# Mutations in a minibinder against a putative acetyltransferase

The target was a putative acetyltransferase from Pseudomonadota.

Target sequence: MIHIRKSGRDDASALAAIWRDSVLATHDFLSRDDFIEIEKLVCEQYLLKAEIWVAVEDGRPVGFLGMTESHIDSLFIAPDQHGKGIGRQMIAHARALAGIPTVDVNEQNVQAVRFYRHMGFVETGRSPTDDQGRPYPLVHMRLGEQKPTDD

Starting binder sequence: SEPARLLRALRRLRRKRQARKNELLEESGDPFEAYENNPFVQFYAAMLVILRRLEQIFEEEVAEEQ

Folding the sequences together gives this model.
């Protein structure tokens, strides 16, 4: 049974491992210098400073959701836990917290856009560049208002 | 200050990784296909998700020091 709780300081190592395993599951050949530098930032800074909600199964973290007010900053699920509806449960949690959560997804990341559309998010806009004019094409999405259903 | 120093270092790292991702996408004939099939693009994308938020956090901390 999965339950979701707010992270604590003692979670950082386990959540960094979830992030690490998610990255490594698709990047067998990644540079170790880049990986070490970023893993340190994730563990020592991001997971301690951001508002993080943790999905827990049998006392063990299996995924996490980063939030800023109503905005989803990050969503990572341990690779060996994919296909169990944890992502849907994390989105349901974001809805319970925020009412109408939002997310930004790179438009070229078809799998992520498809995931959020499947969860009921709808596009509200696009930005072709970041704050420095460099290409960073984002789709801005928010959870659509839906009548309660048994889906 | 420590938050300002960390923010400058973080901006440099994010910009470097963004540039590397953009190079990989430009080498592809189809950036949508590259996101699905190029592991380096996927790696840098996952990295950038966190770096963008962390940069915002440090920007807020620096502003609050003033």
């Amino acid at each position: 049974m999965i339950h979701i709780r707010k992270s604590g300081r003692d979670d950082a190592s386990a959540l960094a491992a979830i992030w690490r395993d998610s990255v490594l599951a698709t990047h067998d050949f990644l540079s170790r210098d880049d990986f070490i530098e970023i893993e340190k930032l994730v563990c020592e800074q991001y997971l301690l400073k951001a508002e993080i909600w943790v999905a827990v199964e049998d006392g063990r973290p299996v995924g996490f959701l980063g939030m800023t007010e109503s905005h989803i900053d990050s969503l990572f699920i341990a690779p060996d836990q994919h296909g169990k509806g944890i992502g849907r449960q994390m989105i349901a949690h974001a809805r319970a917290l925020a009412g109408i959560p939002t997310v930004d997804v790179n438009e070229q990341n078809v799998q992520a856009v498809r995931f959020y559309r499947h969860m009921g998010f709808v596009e509200t806009g696009r930005s072709p560049t970041d704050d420095q004019g460099r290409p960073y094409p984002l789709v801005h999405m928010r959870l659509g208002e839906q009548k309660p259903t048994d889906d | 200050s420590e938050p300002a120093r960390l923010l400058r270092a973080l901006r440099r790292l994010r910009r470097k990784r963004q540039a590397r991702k953009n190079e990989l996408l430009e080498e592809s004939g189809d950036p949508f296909e590259a996101y699905e099939n190029n592991p380096f693009v996927q790696f840098y994308a996952a990295m950038l998700v966190i770096l963008r938020r962390l940069e915002q956090i440090f920007e807020e901390e620096v502003a609050e020091e003033q």

Every structure and reported effect came from a computed prediction of the interface, not from measurement.

(1) The mutation L10A, in helix 1 of the binder, gave a large predicted gain over the starting design. Both leucine and alanine only grazed target L41, so the direct contacts did not explain the effect. Nearby, binder R12 and K16 formed new salt bridges with target E37 and D34, respectively, suggesting that a smaller side chain let the helix settle more favorably against the target. This mutant became the running best.

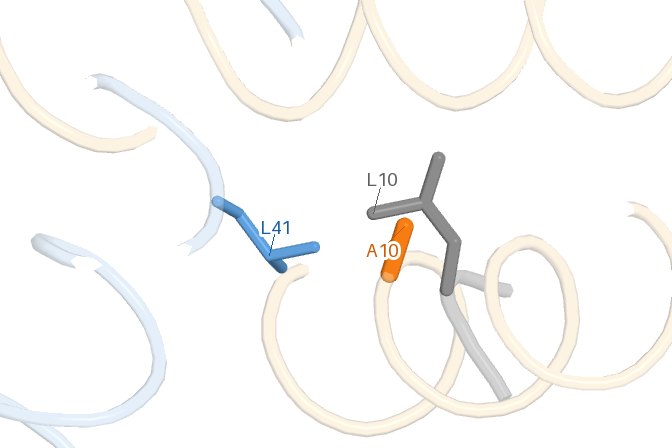
Binder mutation L10A beside target L41, with the old side chain in gray, the new one in orange and the target in blue. Only one of the repeated predictions is pictured each time, with dashes for its possible hydrogen bonds; the text counts only contacts that most of the models share.

(2) F40A, in helix 3, left computed binding about the same. The phenylalanine had rested against target T26 and D28, whereas the alanine met F29 of the target. Hydrogen bonds appeared elsewhere, including one from binder Y44 to the backbone of target F29, and may have made up for the missing ring. The mutation was not kept.

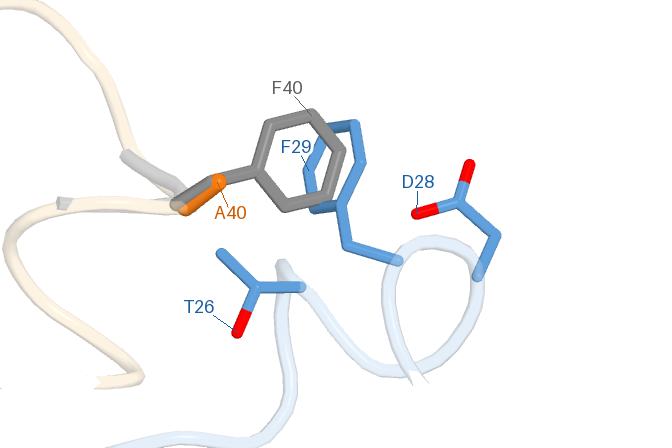
Binder mutation F40A with target T26, D28 and F29.

(3) With L54I in helix 3, the mutant ranked far lower than the running best. Leucine had fitted against L41, Q45 and Y46 on a helical part of the target. Isoleucine touched target V42 in place of Q45, while binder I50 lost its own contact with V42. Since the two side chains are alike in size and hydrophobicity, the likely cause was shape: isoleucine branches closer to the backbone. Leucine was retained.

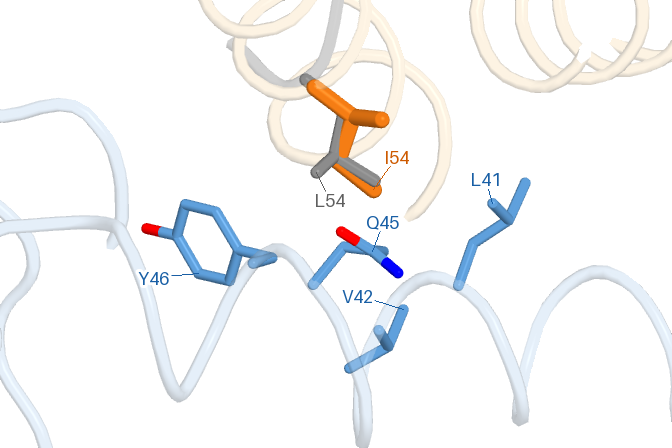
Binder mutation L54I among target L41, V42, Q45 and Y46.

(4) R17F, in helix 1, was predicted to strengthen binding. Arginine had lain against target L30 and I38 and formed a salt bridge with target D34. Phenylalanine gave up the bridge, kept both hydrophobic contacts and also reached target T26 and F29. An aromatic ring probably suited this largely nonpolar patch better than a charged group did. R17F joined L10A in the running best.

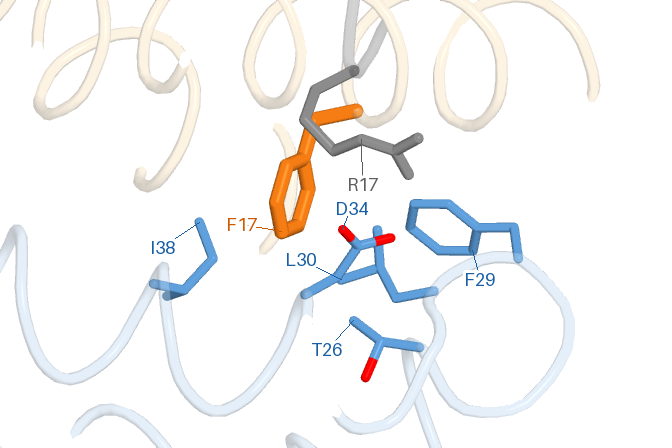
Binder mutation R17F with target T26, F29, L30, D34 and I38.

(5) A10Y, in helix 1, brought a large predicted loss. Tyrosine pressed against target L41, which alanine had hardly reached, but binder L6 and A9 lost their respective contacts with target Q45 and E37. Alanine had now outranked two larger residues here, suggesting that bulk at this position disturbed the seating of the helix even when it added a contact. The running best kept A10.

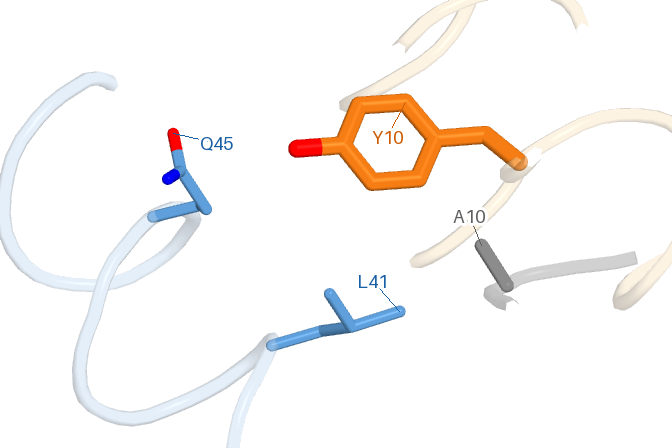
Binder mutation A10Y beside target L41 and Q45.

(6) The double mutant carrying A9F in helix 1 and I50L in helix 3 came out behind in the prediction. At position 9, alanine had touched only target E37, while phenylalanine also covered D34, I38 and L41. At position 50, leucine kept target Y46 but exchanged W19 for S74 and F76. The binder also shifted on the target, and its R12 lost the salt bridge to target E37. The decline could not be assigned to either mutation alone, and neither was carried forward.

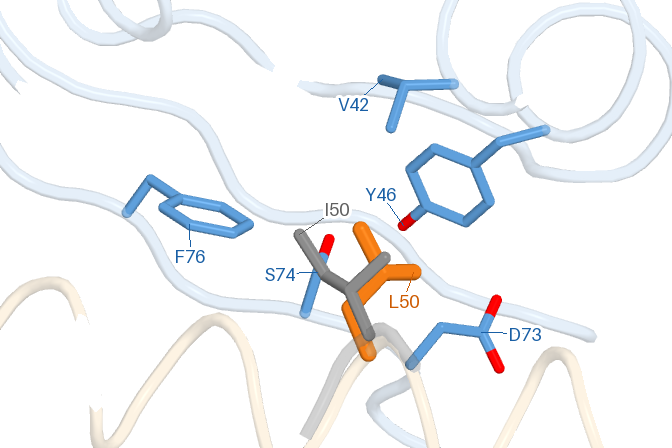
Binder mutation I50L with target V42, Y46, D73, S74 and F76, the old binder superimposed on the new pose.

(7) Computed binding went down sharply with L54V in helix 3. Of leucine's three target partners, L41, Q45 and Y46, valine held only Y46. Valine shares isoleucine's branching near the backbone and is shorter, so it probably could not span the surface that leucine covered. L54 again stayed in the running best.

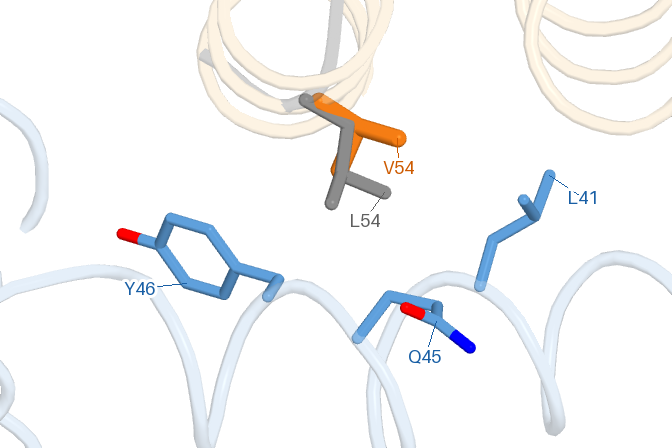
Binder mutation L54V with target L41, Q45 and Y46.

(8) R20V, in helix 1, ranked about level with the running best. Arginine had formed a salt bridge with target D28 and leaned on target F29, and valine preserved only the F29 contact. The bridge apparently contributed little on balance, as is common for charge pairs that compete with water. The running best was unchanged.

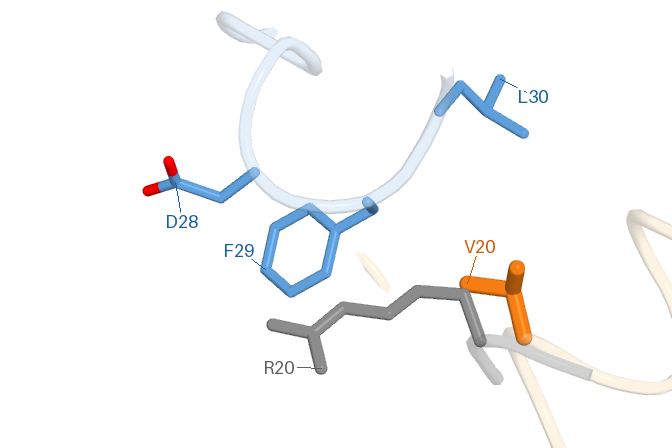
Binder mutation R20V near target D28, F29 and L30.

(9) E61S, toward the end of helix 3, was predicted to weaken binding. Glutamate had lain along target K49 and paired with its positive charge, whereas serine made no consistent contact with the target. The short side chain may have left this end of the helix less well supported, although binder L6 and F17 also lost contacts farther away. The mutation was dropped.

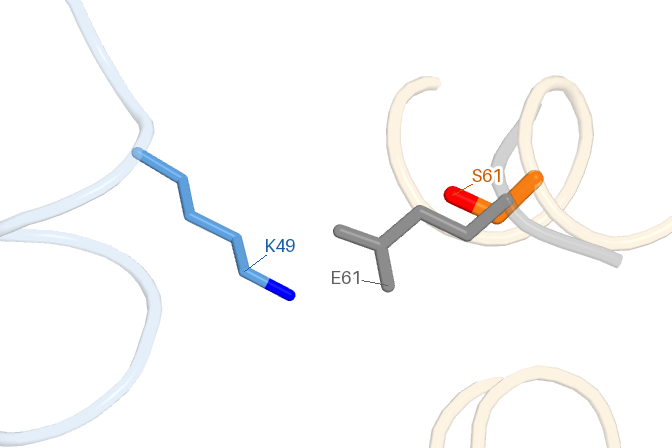
Binder mutation E61S beside target K49.

(10) Together, F32E in helix 2 and F40A in helix 3 came out ahead in the prediction. Glutamate at position 32 kept the contacts with target Q108 and V110 but lost that with E107. Alanine at position 40 met target F29 instead of L24 and A25, and binder F43 gained contacts with target V23 and F29. Removing one ring may have made room for F43, while glutamate may have suited the partly polar surface around target Q108. F40A alone had been neutral, but before R17F was present, so the credit could not be cleanly divided. Both mutations entered the running best.

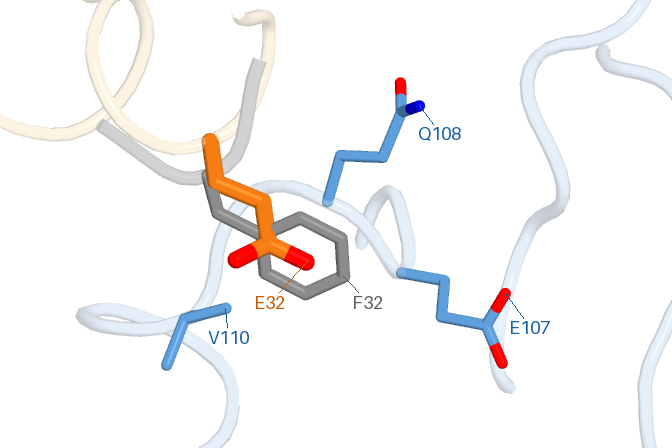
Binder mutation F32E with target E107, Q108 and V110.

(11) E61I, in helix 3, made no appreciable difference to predicted binding. The salt bridge to target K49 disappeared and isoleucine only brushed that residue, but binder F58 picked up a contact with it. The bridge was thus dispensable in this setting, so its loss alone might not explain the serine result. A side chain larger than serine may have been enough. The running best retained E61.

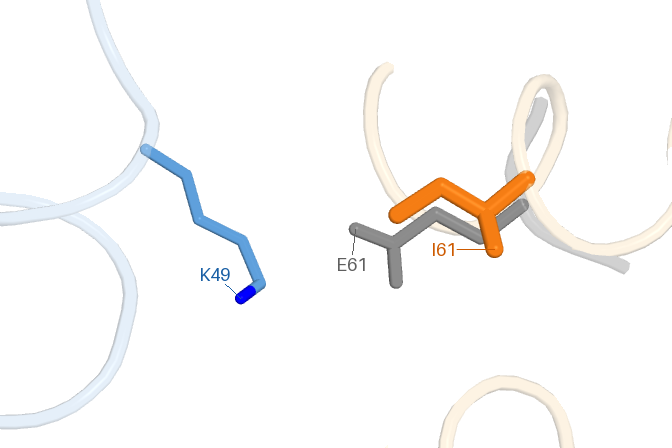
Binder mutation E61I beside target K49.

(12) The Y35D mutant, altered in helix 2, ranked lower. Tyrosine had made a hydrogen bond to target N106 and laid its ring against target N106, Q108 and N109. Aspartate made only a marginal contact with Q108, and binder P31 and E32 each lost a contact as well. Polarity alone seemed insufficient on this amide-rich surface without the reach and flat face of tyrosine. Y35 was kept.

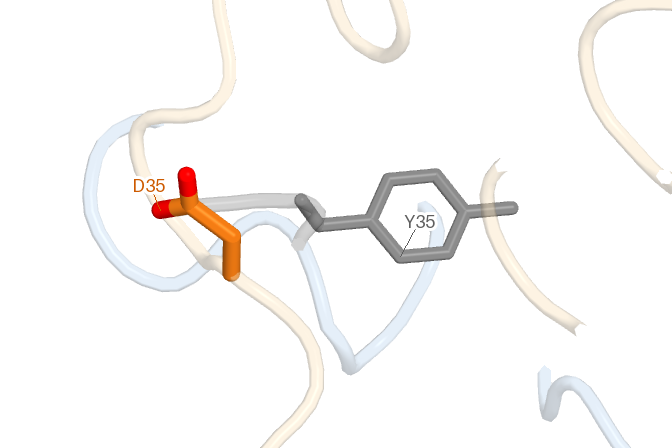
Binder mutation Y35D, with the old binder superimposed on the new pose.

(13) Computed binding held roughly steady with R14Q in helix 1. Arginine and glutamine alike lay at the fringe of the interface, scarcely meeting target Q132, which probably explained why removing the charge mattered so little. A new salt bridge between binder E36 and target R114 brought no net advantage, and the mutation was not adopted.

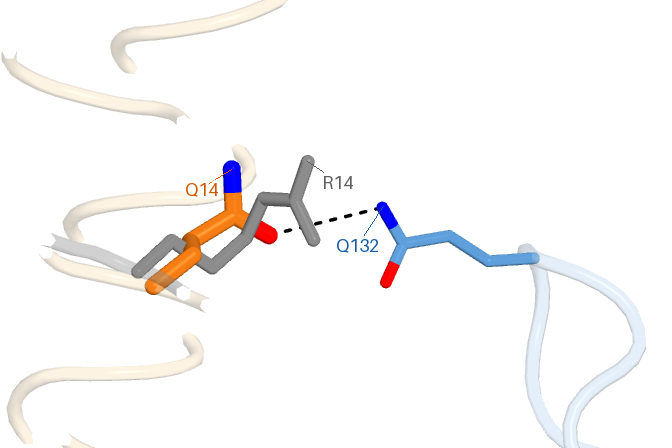
Binder mutation R14Q near target Q132.

(14) Y44L, in helix 3, produced a predicted loss. Tyrosine had covered both F29 and L30 in a target loop, but leucine reached only F29. The larger aromatic side chain probably shielded this hydrophobic pair more fully, and a new salt bridge from binder R53 to target D73 did not make up the difference. Tyrosine remained in place.

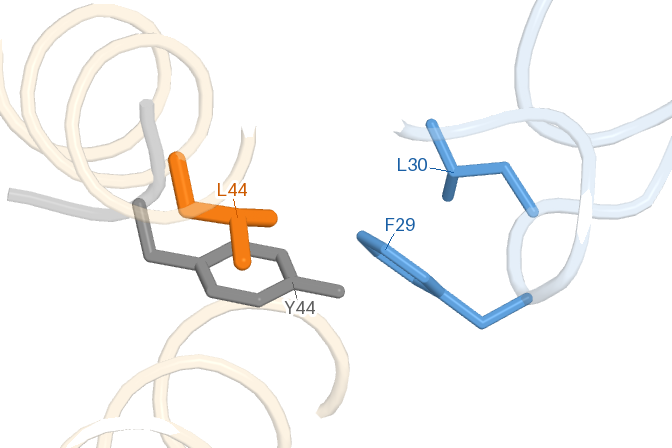
Binder mutation Y44L with target F29 and L30.

(15) The combination of R14W in helix 1 and L54F in helix 3 came out far behind in the prediction. Tryptophan lay against target R134 and Y136, where arginine had only skimmed Q132. Phenylalanine kept target L41 and Y46 but traded Q45 for V42, just as isoleucine had. That parallel made L54F the likelier cause, although neither mutation was tested alone. Both were discarded.

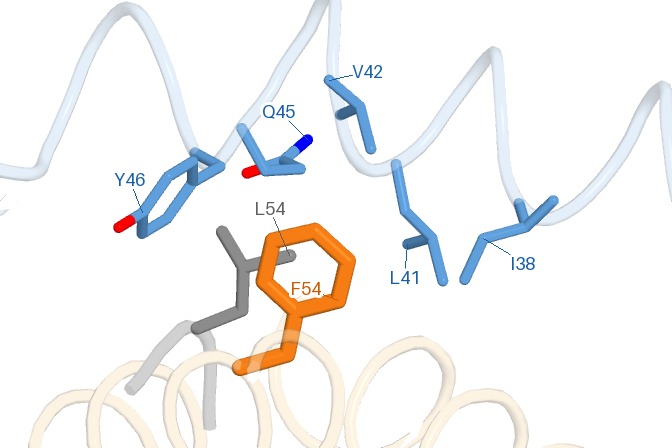
Binder mutation L54F among target I38, L41, V42, Q45 and Y46.

(16) P31Q, in helix 2, gave neither a clear predicted gain nor a loss. Glutamine rested against target Q108 as proline had, suggesting that this contact did not depend on the proline ring. The running best stayed as it was.

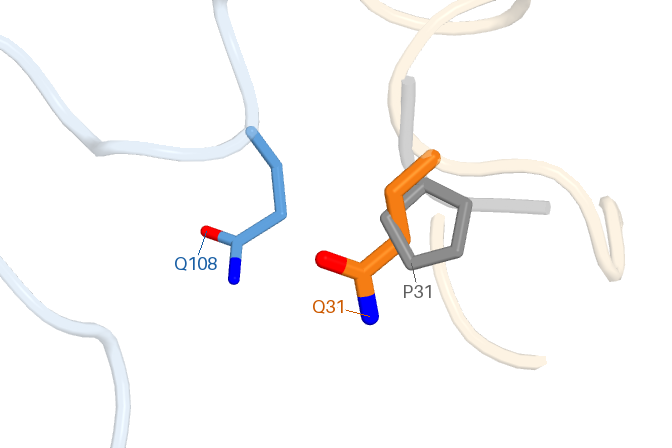
Binder mutation P31Q beside target Q108.

The best design overall was mutant 10, which carried L10A, R17F, F32E and F40A. It ranked far higher than the starting design, and its interface was predicted with confidence.

Final binder sequence: SEPARLLRAARRLRRKFQARKNELLEESGDPEEAYENNPAVQFYAAMLVILRRLEQIFEEEVAEEQ

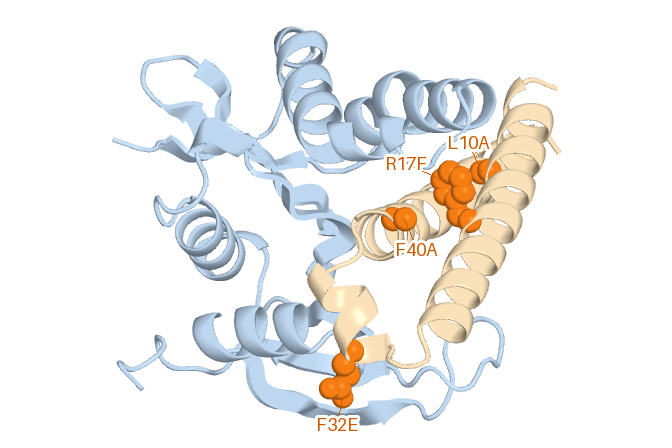
The final complex, with the target in pale blue, the binder in pale orange and the side chains that differ from the start as orange spheres.

Against this target, the predictions favored closely fitted hydrophobic side chains at the center of the interface. The clearest preference was for leucine at binder position 54, against target L41, Q45 and Y46; every mutant that replaced it lost its Q45 contact and ranked far lower. Aromatic residues were favored at binder positions 17 and 44, over the nonpolar patch of target F29, L30 and I38. Binder F43, M47 and I50 added further hydrophobic contacts, though none was varied alone. On the polar surface around target N106, the predictions preferred tyrosine at binder position 35, where it supplied both a ring and a hydrogen bond.

Around these contacts, the predictions favored alanine at binder position 10, and glutamate at 32 together with alanine at 40. Binder position 61 accepted glutamate or isoleucine, and positions 14, 20 and 31 each tolerated the mutation tested there alone. The changes to avoid, according to the predictions, were bulk at position 10, a different shape at 54, loss of the ring at 35 or 44, serine at 61, and the pairing of A9F with I50L.